User: The target is an Mss4-like protein from Lipomycetaceae: MAPKQQYAELATPPKEGERNVHKICCPYNNCSSIILSPGMGVLRKRIQIPRSFTDREKHEKEQATSEANNVEKELFWVLGDPFDFDNLGFSKSSSAGVKYLACADCDRGPLGYHDSNFVAEDGGKEFLLSANLVLYQ

The starting design is a 65-residue minibinder: SNFFGGNLVYPVIPEEKAEYKRLVKMEEEQFYRELERLKKENPHLYTPDFLEMMREEYQIALRRR

The two are predicted to dock like this:
Amino acid sequence: MAPKQQYAELATPPKEGERNVHKICCPYNNCSSIILSPGMGVLRKRIQIPRSFTDREKHEKEQATSEANNVEKELFWVLGDPFDFDNLGFSKSSSAGVKYLACADCDRGPLGYHDSNFVAEDGGKEFLLSANLVLYQ
Amino acid sequence: SNFFGGNLVYPVIPEEKAEYKRLVKMEEEQFYRELERLKKENPHLYTPDFLEMMREEYQIALRRR
């Protein structure tokens, strides 16, 4: 069984626009949960997750006012259907409609976020799994 | 203890994933009847927030048919 790797440890890190060739796993100690199966996500740059509850409010304000790509972004695995994750849970929504993603098996996170106010070009939703917070196998 | 201090509202686990994938193929009236059945039969798993997520995703799926 191949060892789990961080994004930065991959010999050929996926690039924006590519699907995950690896299964994506929970990063937390003593958790063997598979979060996303191969091929299910597409890698995109999006506004980064806030680091605290106060940062959540700042992030929501920045995202609500952002109309350009000049805010700080990072890489996320994007899914349009939350039921395509294998083992994922959601926090309660903030007042600005942001839910945080966490592992359904160990209840730890954040692993990413969903902004209910965001509408993709195809009219769908985006669920964002942080490429740098998860492990690859 | 989890990151959210007990604020994790609903997991999407293999059982719920499989059930939704079956239901999403139904005609609209049947889908909503099945959601009411799930709510009645297993309210701890099919919470109001989870049912709302199922309804939202179903309406998106309908628009794409």

What is the site like?

Advisor: On the target, a short helix carries P82, F83 and D84, and a strand runs from N87 to S91. Surrounding loops supply the acidic D81, D86 and D107 and the basic K125. All structures and outcomes here come from computation, not from an assay. The starting binder has no reliably predicted position on the target.

User: For the E57->M variant, which way does binding change, if at all?

Advisor: E57 is in the binder's third helix, with no dependable contacts to describe. Predicted binding deteriorates. This candidate cannot be placed with confidence either, so contacts offer no explanation.

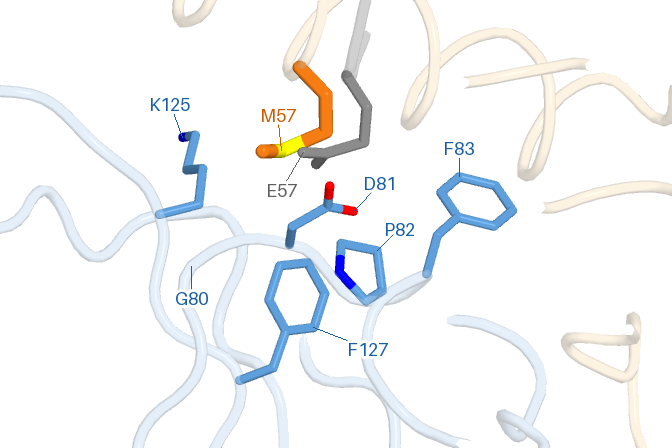
E57->M is shown with the old side chain gray, the new one orange, and target residues including D81, P82, F83 and K125 blue. In every panel, a dashed line is a polar contact in that particular model; the discussion ignores those that don't recur across predictions.

User: Does M53->E sacrifice binding strength?

Advisor: M53 also sits in the binder's third helix, its partners unknown. Yes, predicted strength is sacrificed. The placement stays uncertain, and so does the cause.

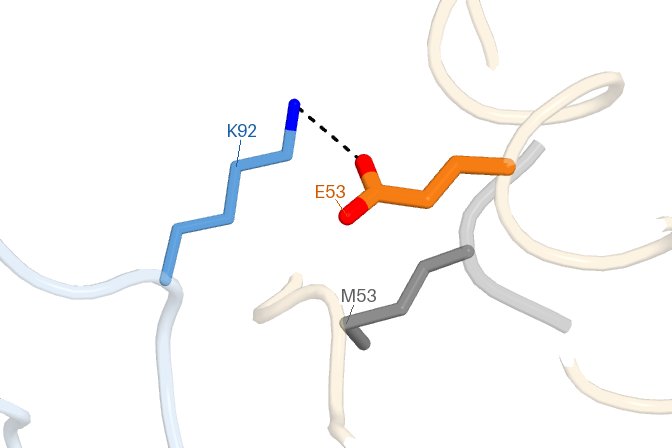
M53->E is shown near target K92, with the old binder overlaid on the new pose.

User: Does V12->F tighten or loosen the modelled complex?

Advisor: V12 lies in the binder's strand, with no contacts assigned. The substitution loosens the modelled complex, and no trustworthy arrangement emerges to show why.

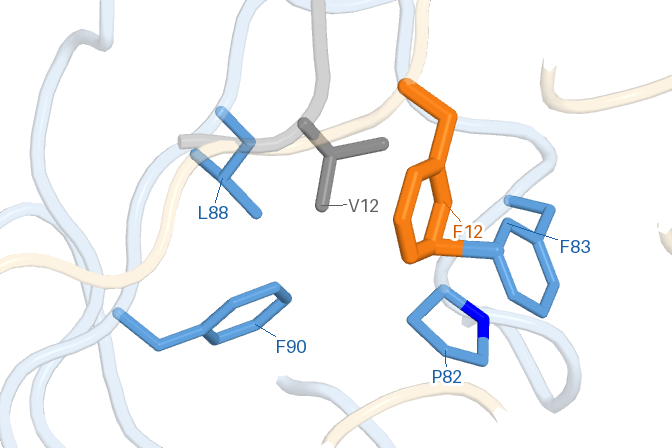
V12->F is shown with target P82, F83, L88 and F90.

User: True or false: F4->Q + F50->W would cost the binder some binding.

Advisor: F4 is in the binder's opening loop and F50 in its third helix, neither with known partners. True, binding is predicted to be lost. The pose is unresolved and the two effects cannot be separated. The starting design remains the running best.

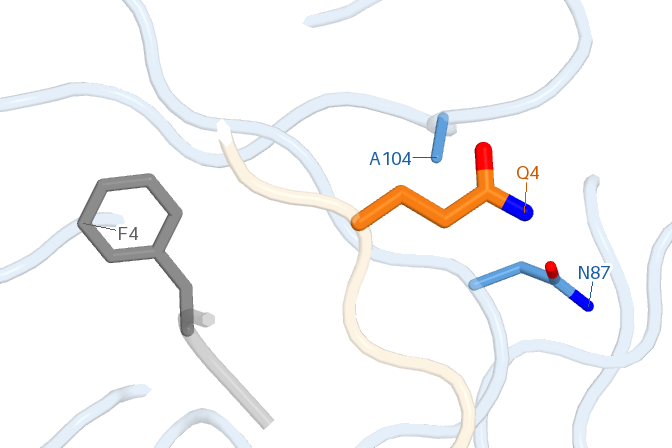
F4->Q is shown near target N87 and A104, with the old binder overlaid on the new pose.

User: What happens to affinity when P11->K is introduced?

Advisor: P11 is in the binder's strand, again without reliable contacts. Predicted affinity rises sharply, and the binder now takes a defined position. K11 rests against target G89 and A104, hydrogen-bonds to the A104 backbone and forms a salt bridge with D107. The charge pairing probably helps, and removing proline, which lacks a backbone NH, may also favor a regular strand. This candidate becomes the running best.

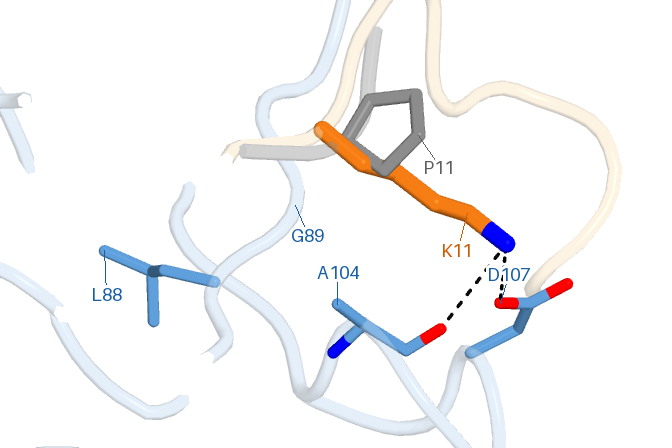
P11->K is shown with target L88, G89, A104 and D107.

User: Choose one label for E57->D: beneficial, detrimental, or neutral.

Advisor: In the running best, E57 lies against target P82 and F83 and pairs with K125, but sits near the similarly charged D81. The prediction is detrimental. D57 still touches F83 and stays near D81, but loses P82 and the salt bridge. Binder Y10 also loses its hydrogen bond to target K99. The shorter acid seems to keep the repulsion without the compensation.

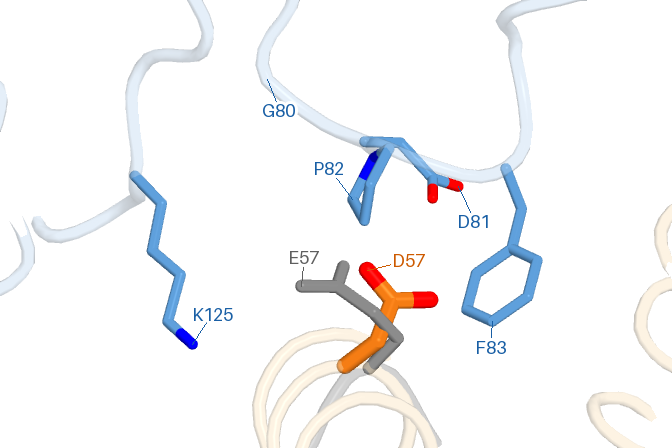
E57->D is shown with target D81, P82, F83 and K125.

User: In which direction, if any, does K17->M move binding?

Advisor: K17, in the binder's first helix, contacts target F83 and D84, hydrogen-bonds to the D84 backbone and makes a salt bridge with D86. Predicted binding deteriorates greatly, and the binder can no longer be placed reliably. Methionine supplies neither polar interaction, which suggests that the lysine's charged tip is an anchor.

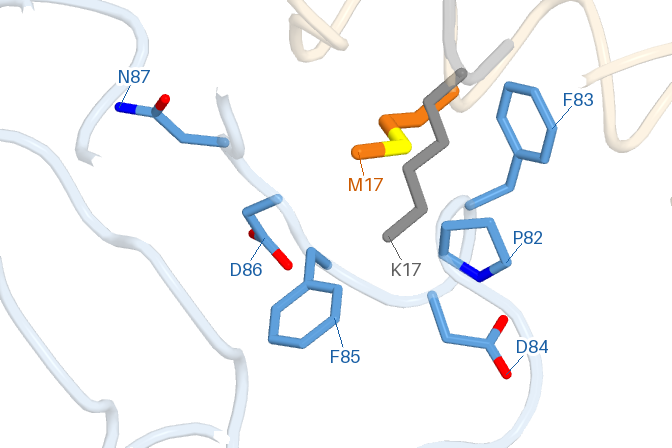
K17->M is shown with target F83, D84, D86 and their neighbors.

User: Is binding strength sacrificed with I13->L?

Advisor: I13, in the loop after the binder's strand, only grazes target D86, N87 and A104. Yes, computed strength drops. L13 settles against A104 and binder N2 reaches target D107, but binder K11 loses contact with target G89. The differently branched side chain may disturb how K11 sits.

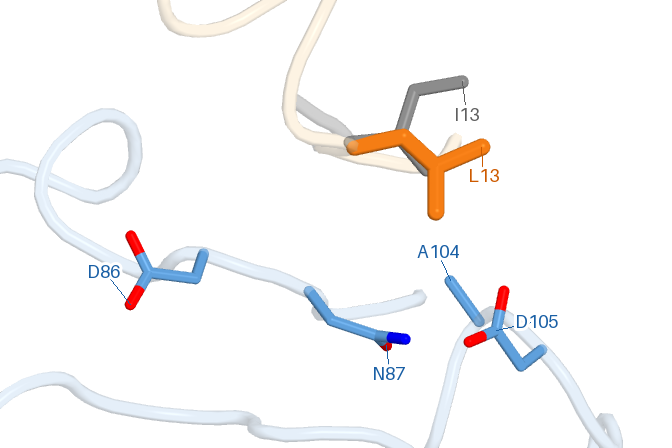
I13->L is shown with target D86, N87, A104 and D105.

User: Is the modelled complex tighter or looser with P14->K?

Advisor: P14 begins the binder's first helix and brushes target D86 and N87. The modelled complex is much looser. K14 only skims D86 and forms no salt bridge. Binder V9 gains contact with target S91, while binder V12 loses target F90. These small shifts hardly explain so large a drop; proline may be shaping the turn from strand to helix.

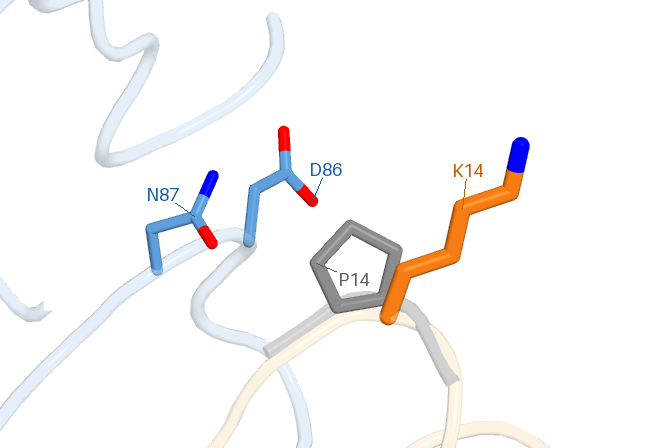
P14->K is shown with target D86 and N87.

User: True or false: E57->M, now with K11 present, would cost binding.

Advisor: Binder E57 touches target P82 and F83 and bridges to K125, close to the acidic D81. False; it gains predicted binding. M57 lies against D81 and P82. Elsewhere, binder N2 gains a backbone hydrogen bond with target G109, binder F3 leaves target G109 and P110, and binder Y10 loses its bond to target K99.

Relief of charge repulsion plausibly outweighs the lost salt bridge. The same substitution fares worse in the starting design, so its value appears to depend on an already seated binder. This is the new running best.

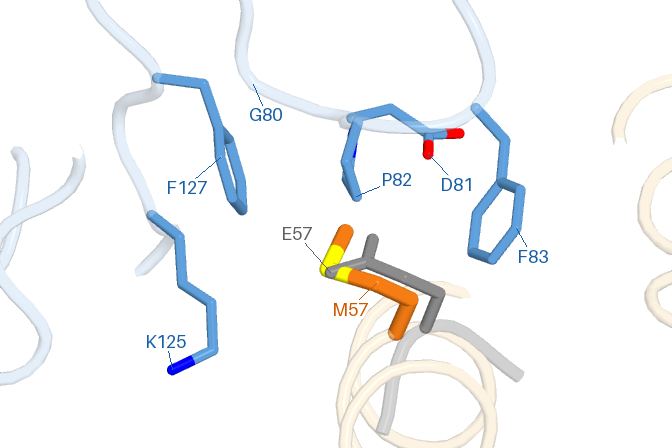
E57->M is shown with target D81, P82, F83, K125 and F127.

User: How does affinity respond to F50->L?

Advisor: F50, in the binder's third helix, leans on target F83. Predicted affinity rises. L50 keeps that contact, binder M53 now reaches target F83 and K125, and binder N7 gains a backbone hydrogen bond with target K92. A smaller hydrophobic side chain may let the helix fit more closely around F83. L50 is carried forward.

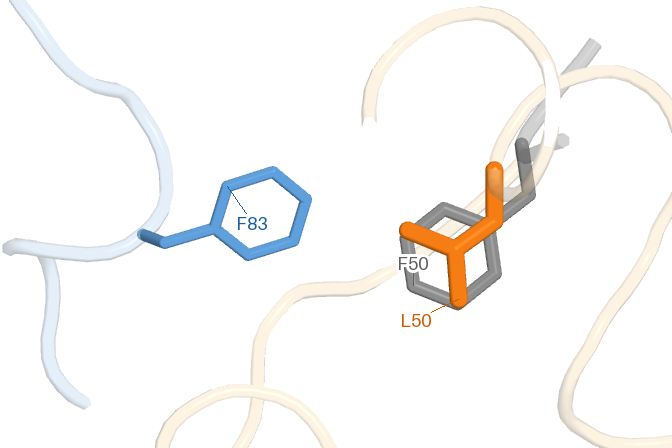
F50->L is shown with target F83.

User: Is E16->L beneficial, detrimental, or neutral?

Advisor: E16, in the binder's first helix, scarcely reaches target F83. The prediction is neutral. L16 rests on F83, binder F3 gains target G109 and P110, and binder V12 gains target F90. However, binder N2 and F4 lose their backbone hydrogen bonds with target G109 and D107, and F4 leaves target A102. Gains and losses may cancel, and the running best stays as it is.

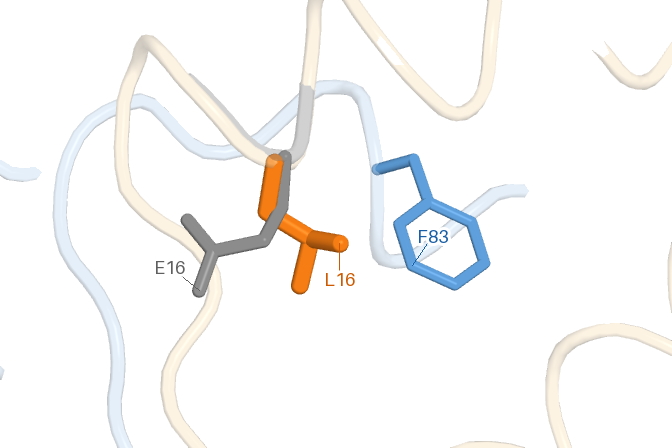
E16->L is shown with target F83.

User: For Y10->R, indicate the direction of any change in binding.

Advisor: Y10, in the binder's strand, lies against target F90 and shares a backbone hydrogen bond with it. Predicted binding deteriorates steeply, leaving no dependable pose. Arginine could in principle make the same backbone bond, so the aromatic ring probably matters. A positive charge near target K99 may also be unfavorable.

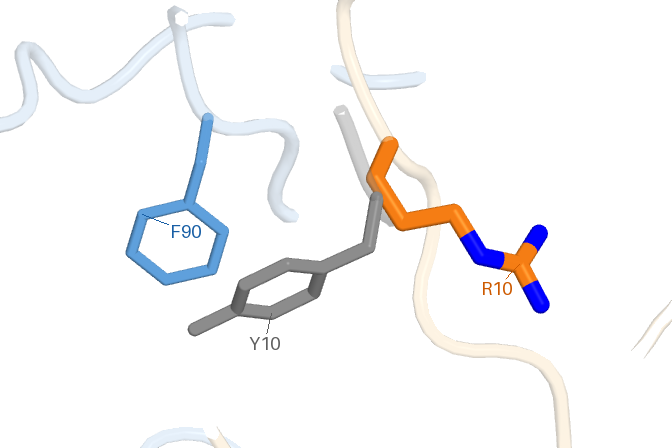
Y10->R is shown with target F90.

User: Does I60->F give up any binding strength?

Advisor: I60, in the binder's third helix, contacts target K125. No, predicted strength is roughly preserved. F60 lies along target D122, G123 and G124 instead, apparently trading one loop contact for others of similar worth. The running best keeps I60.

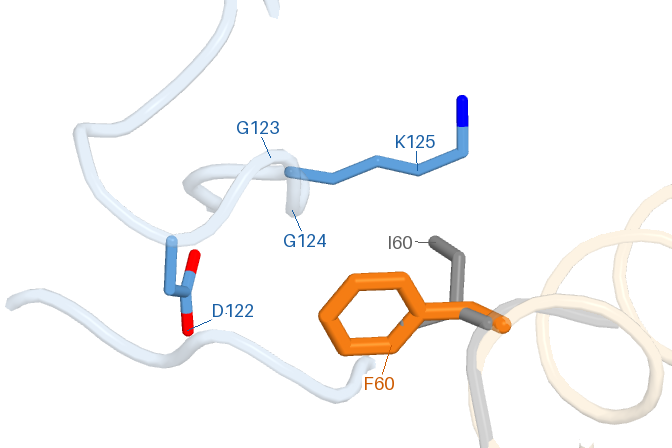
I60->F is shown with target D122, G123, G124 and K125.

User: Does L8->I + M57->E tighten or loosen the complex?

Advisor: L8, just before the binder's strand, contacts target G89, F90, A102 and D107. Binder M57 by now touches target D81, P82, F83 and K125. The pair loosens the modelled complex.

I8 keeps only G89 and A102, while E57 regains the K125 salt bridge but puts a negative charge beside D81 again. Binder F3, Y10 and V12 gain contacts, but N2 and F4 lose backbone hydrogen bonds and M53 leaves target K125. The drop fits the earlier comparison at position 57 with K11 present, though neither substitution's share is isolated here. Neither is kept.

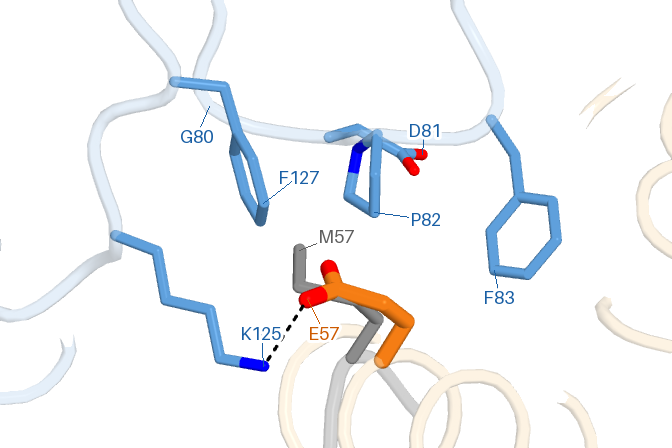
M57->E is shown with target D81, P82, F83 and K125.

User: True or false: E56->D would cost some binding.

Advisor: E56, in the binder's third helix, touches target K125 and forms a salt bridge with it. False; binding is predicted to be retained. D56 makes both interactions, perhaps because the flexible lysine accommodates a shorter acid. The running best keeps E56.

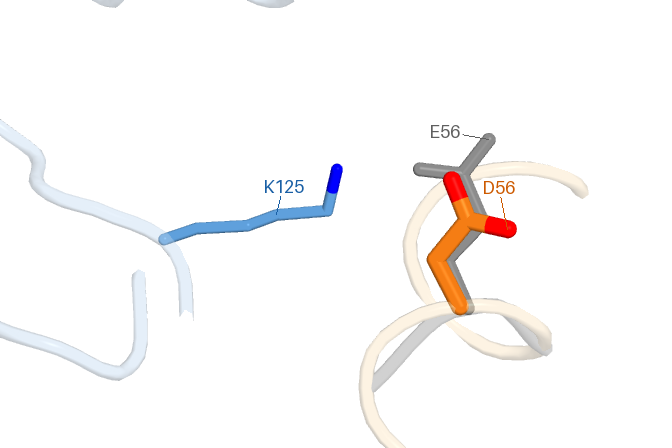
E56->D is shown with target K125.

User: What happens to affinity with N2->F + E16->V?

Advisor: N2, in the binder's opening loop, contacts target G109 and P110, with a backbone hydrogen bond to G109. Binder E16 makes only glancing contact with target F83. Predicted affinity rises.

F2 keeps the backbone bond and now lies against target F53, while V16 meets F83. Binder F4 loses contact with target P110. Both new side chains plausibly cover hydrophobic surface, but neither can be credited alone, especially as leucine at position 16 also reaches F83 without a net gain. Both are carried forward.

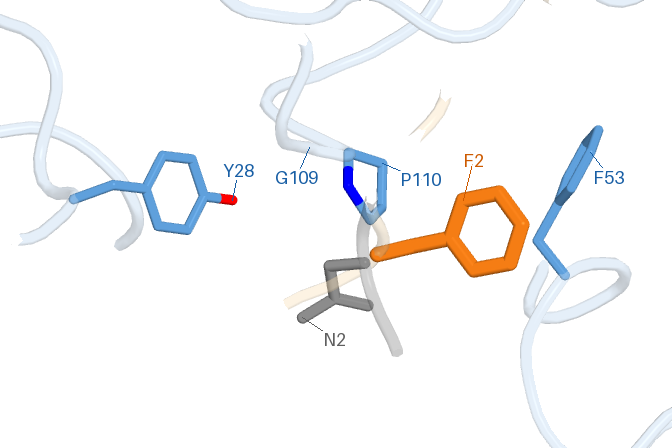
N2->F is shown with target Y28, F53, G109 and P110.

User: Which candidate is best overall?

Advisor: The one carrying N2->F + P11->K + E16->V + F50->L + E57->M. It has a confidently modelled interface and is predicted to bind far better than the starting design.

Its sequence is: SFFFGGNLVYKVIPEVKAEYKRLVKMEEEQFYRELERLKKENPHLYTPDLLEMMREMYQIALRRR

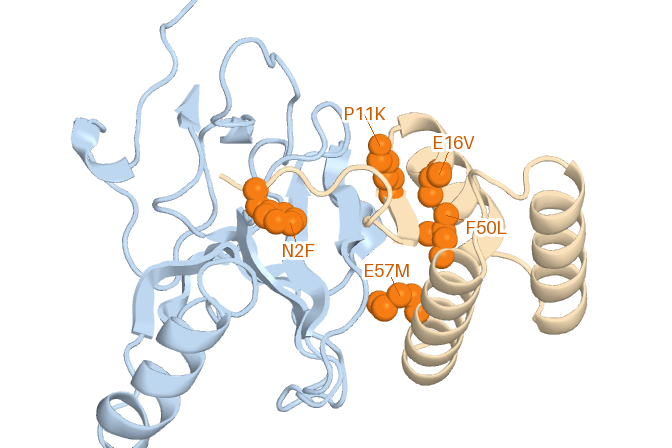
The whole complex is shown with the target pale blue, the binder pale orange, and side chains that differ from the start as orange spheres.

User: What does this target want from a binder?

Advisor: The predictions favor a strand at binder positions 9 to 12 that pairs backbone to backbone with target L88 and F90. On it, aromatic Y10 rests against target F90, and K11 reaches target D107. In the first helix, binder K17 pairs with target D86, and binder K21, which no candidate varies, with target D81 and D84.

They also favor a hydrophobic cradle for target F83, built from binder V12, V16, Y20, L50, M53, M54 and M57. Leucine does better than phenylalanine at 50, and once the binder is seated, methionine does better than either acid at 57. On the other flank, binder F2 and F4 cover target F53, and binder L8 lies over target F90 and A102. Near target K125 there is more freedom: binder position 56 accepts either acid, and 60 accepts isoleucine or phenylalanine.

The predictions disfavor proline at binder position 11, yet prefer it to lysine at 14. They also argue against removing the charge at 17, replacing the ring at 10 with arginine, changing isoleucine to leucine at 13, and placing an acid beside target D81 in the seated complex.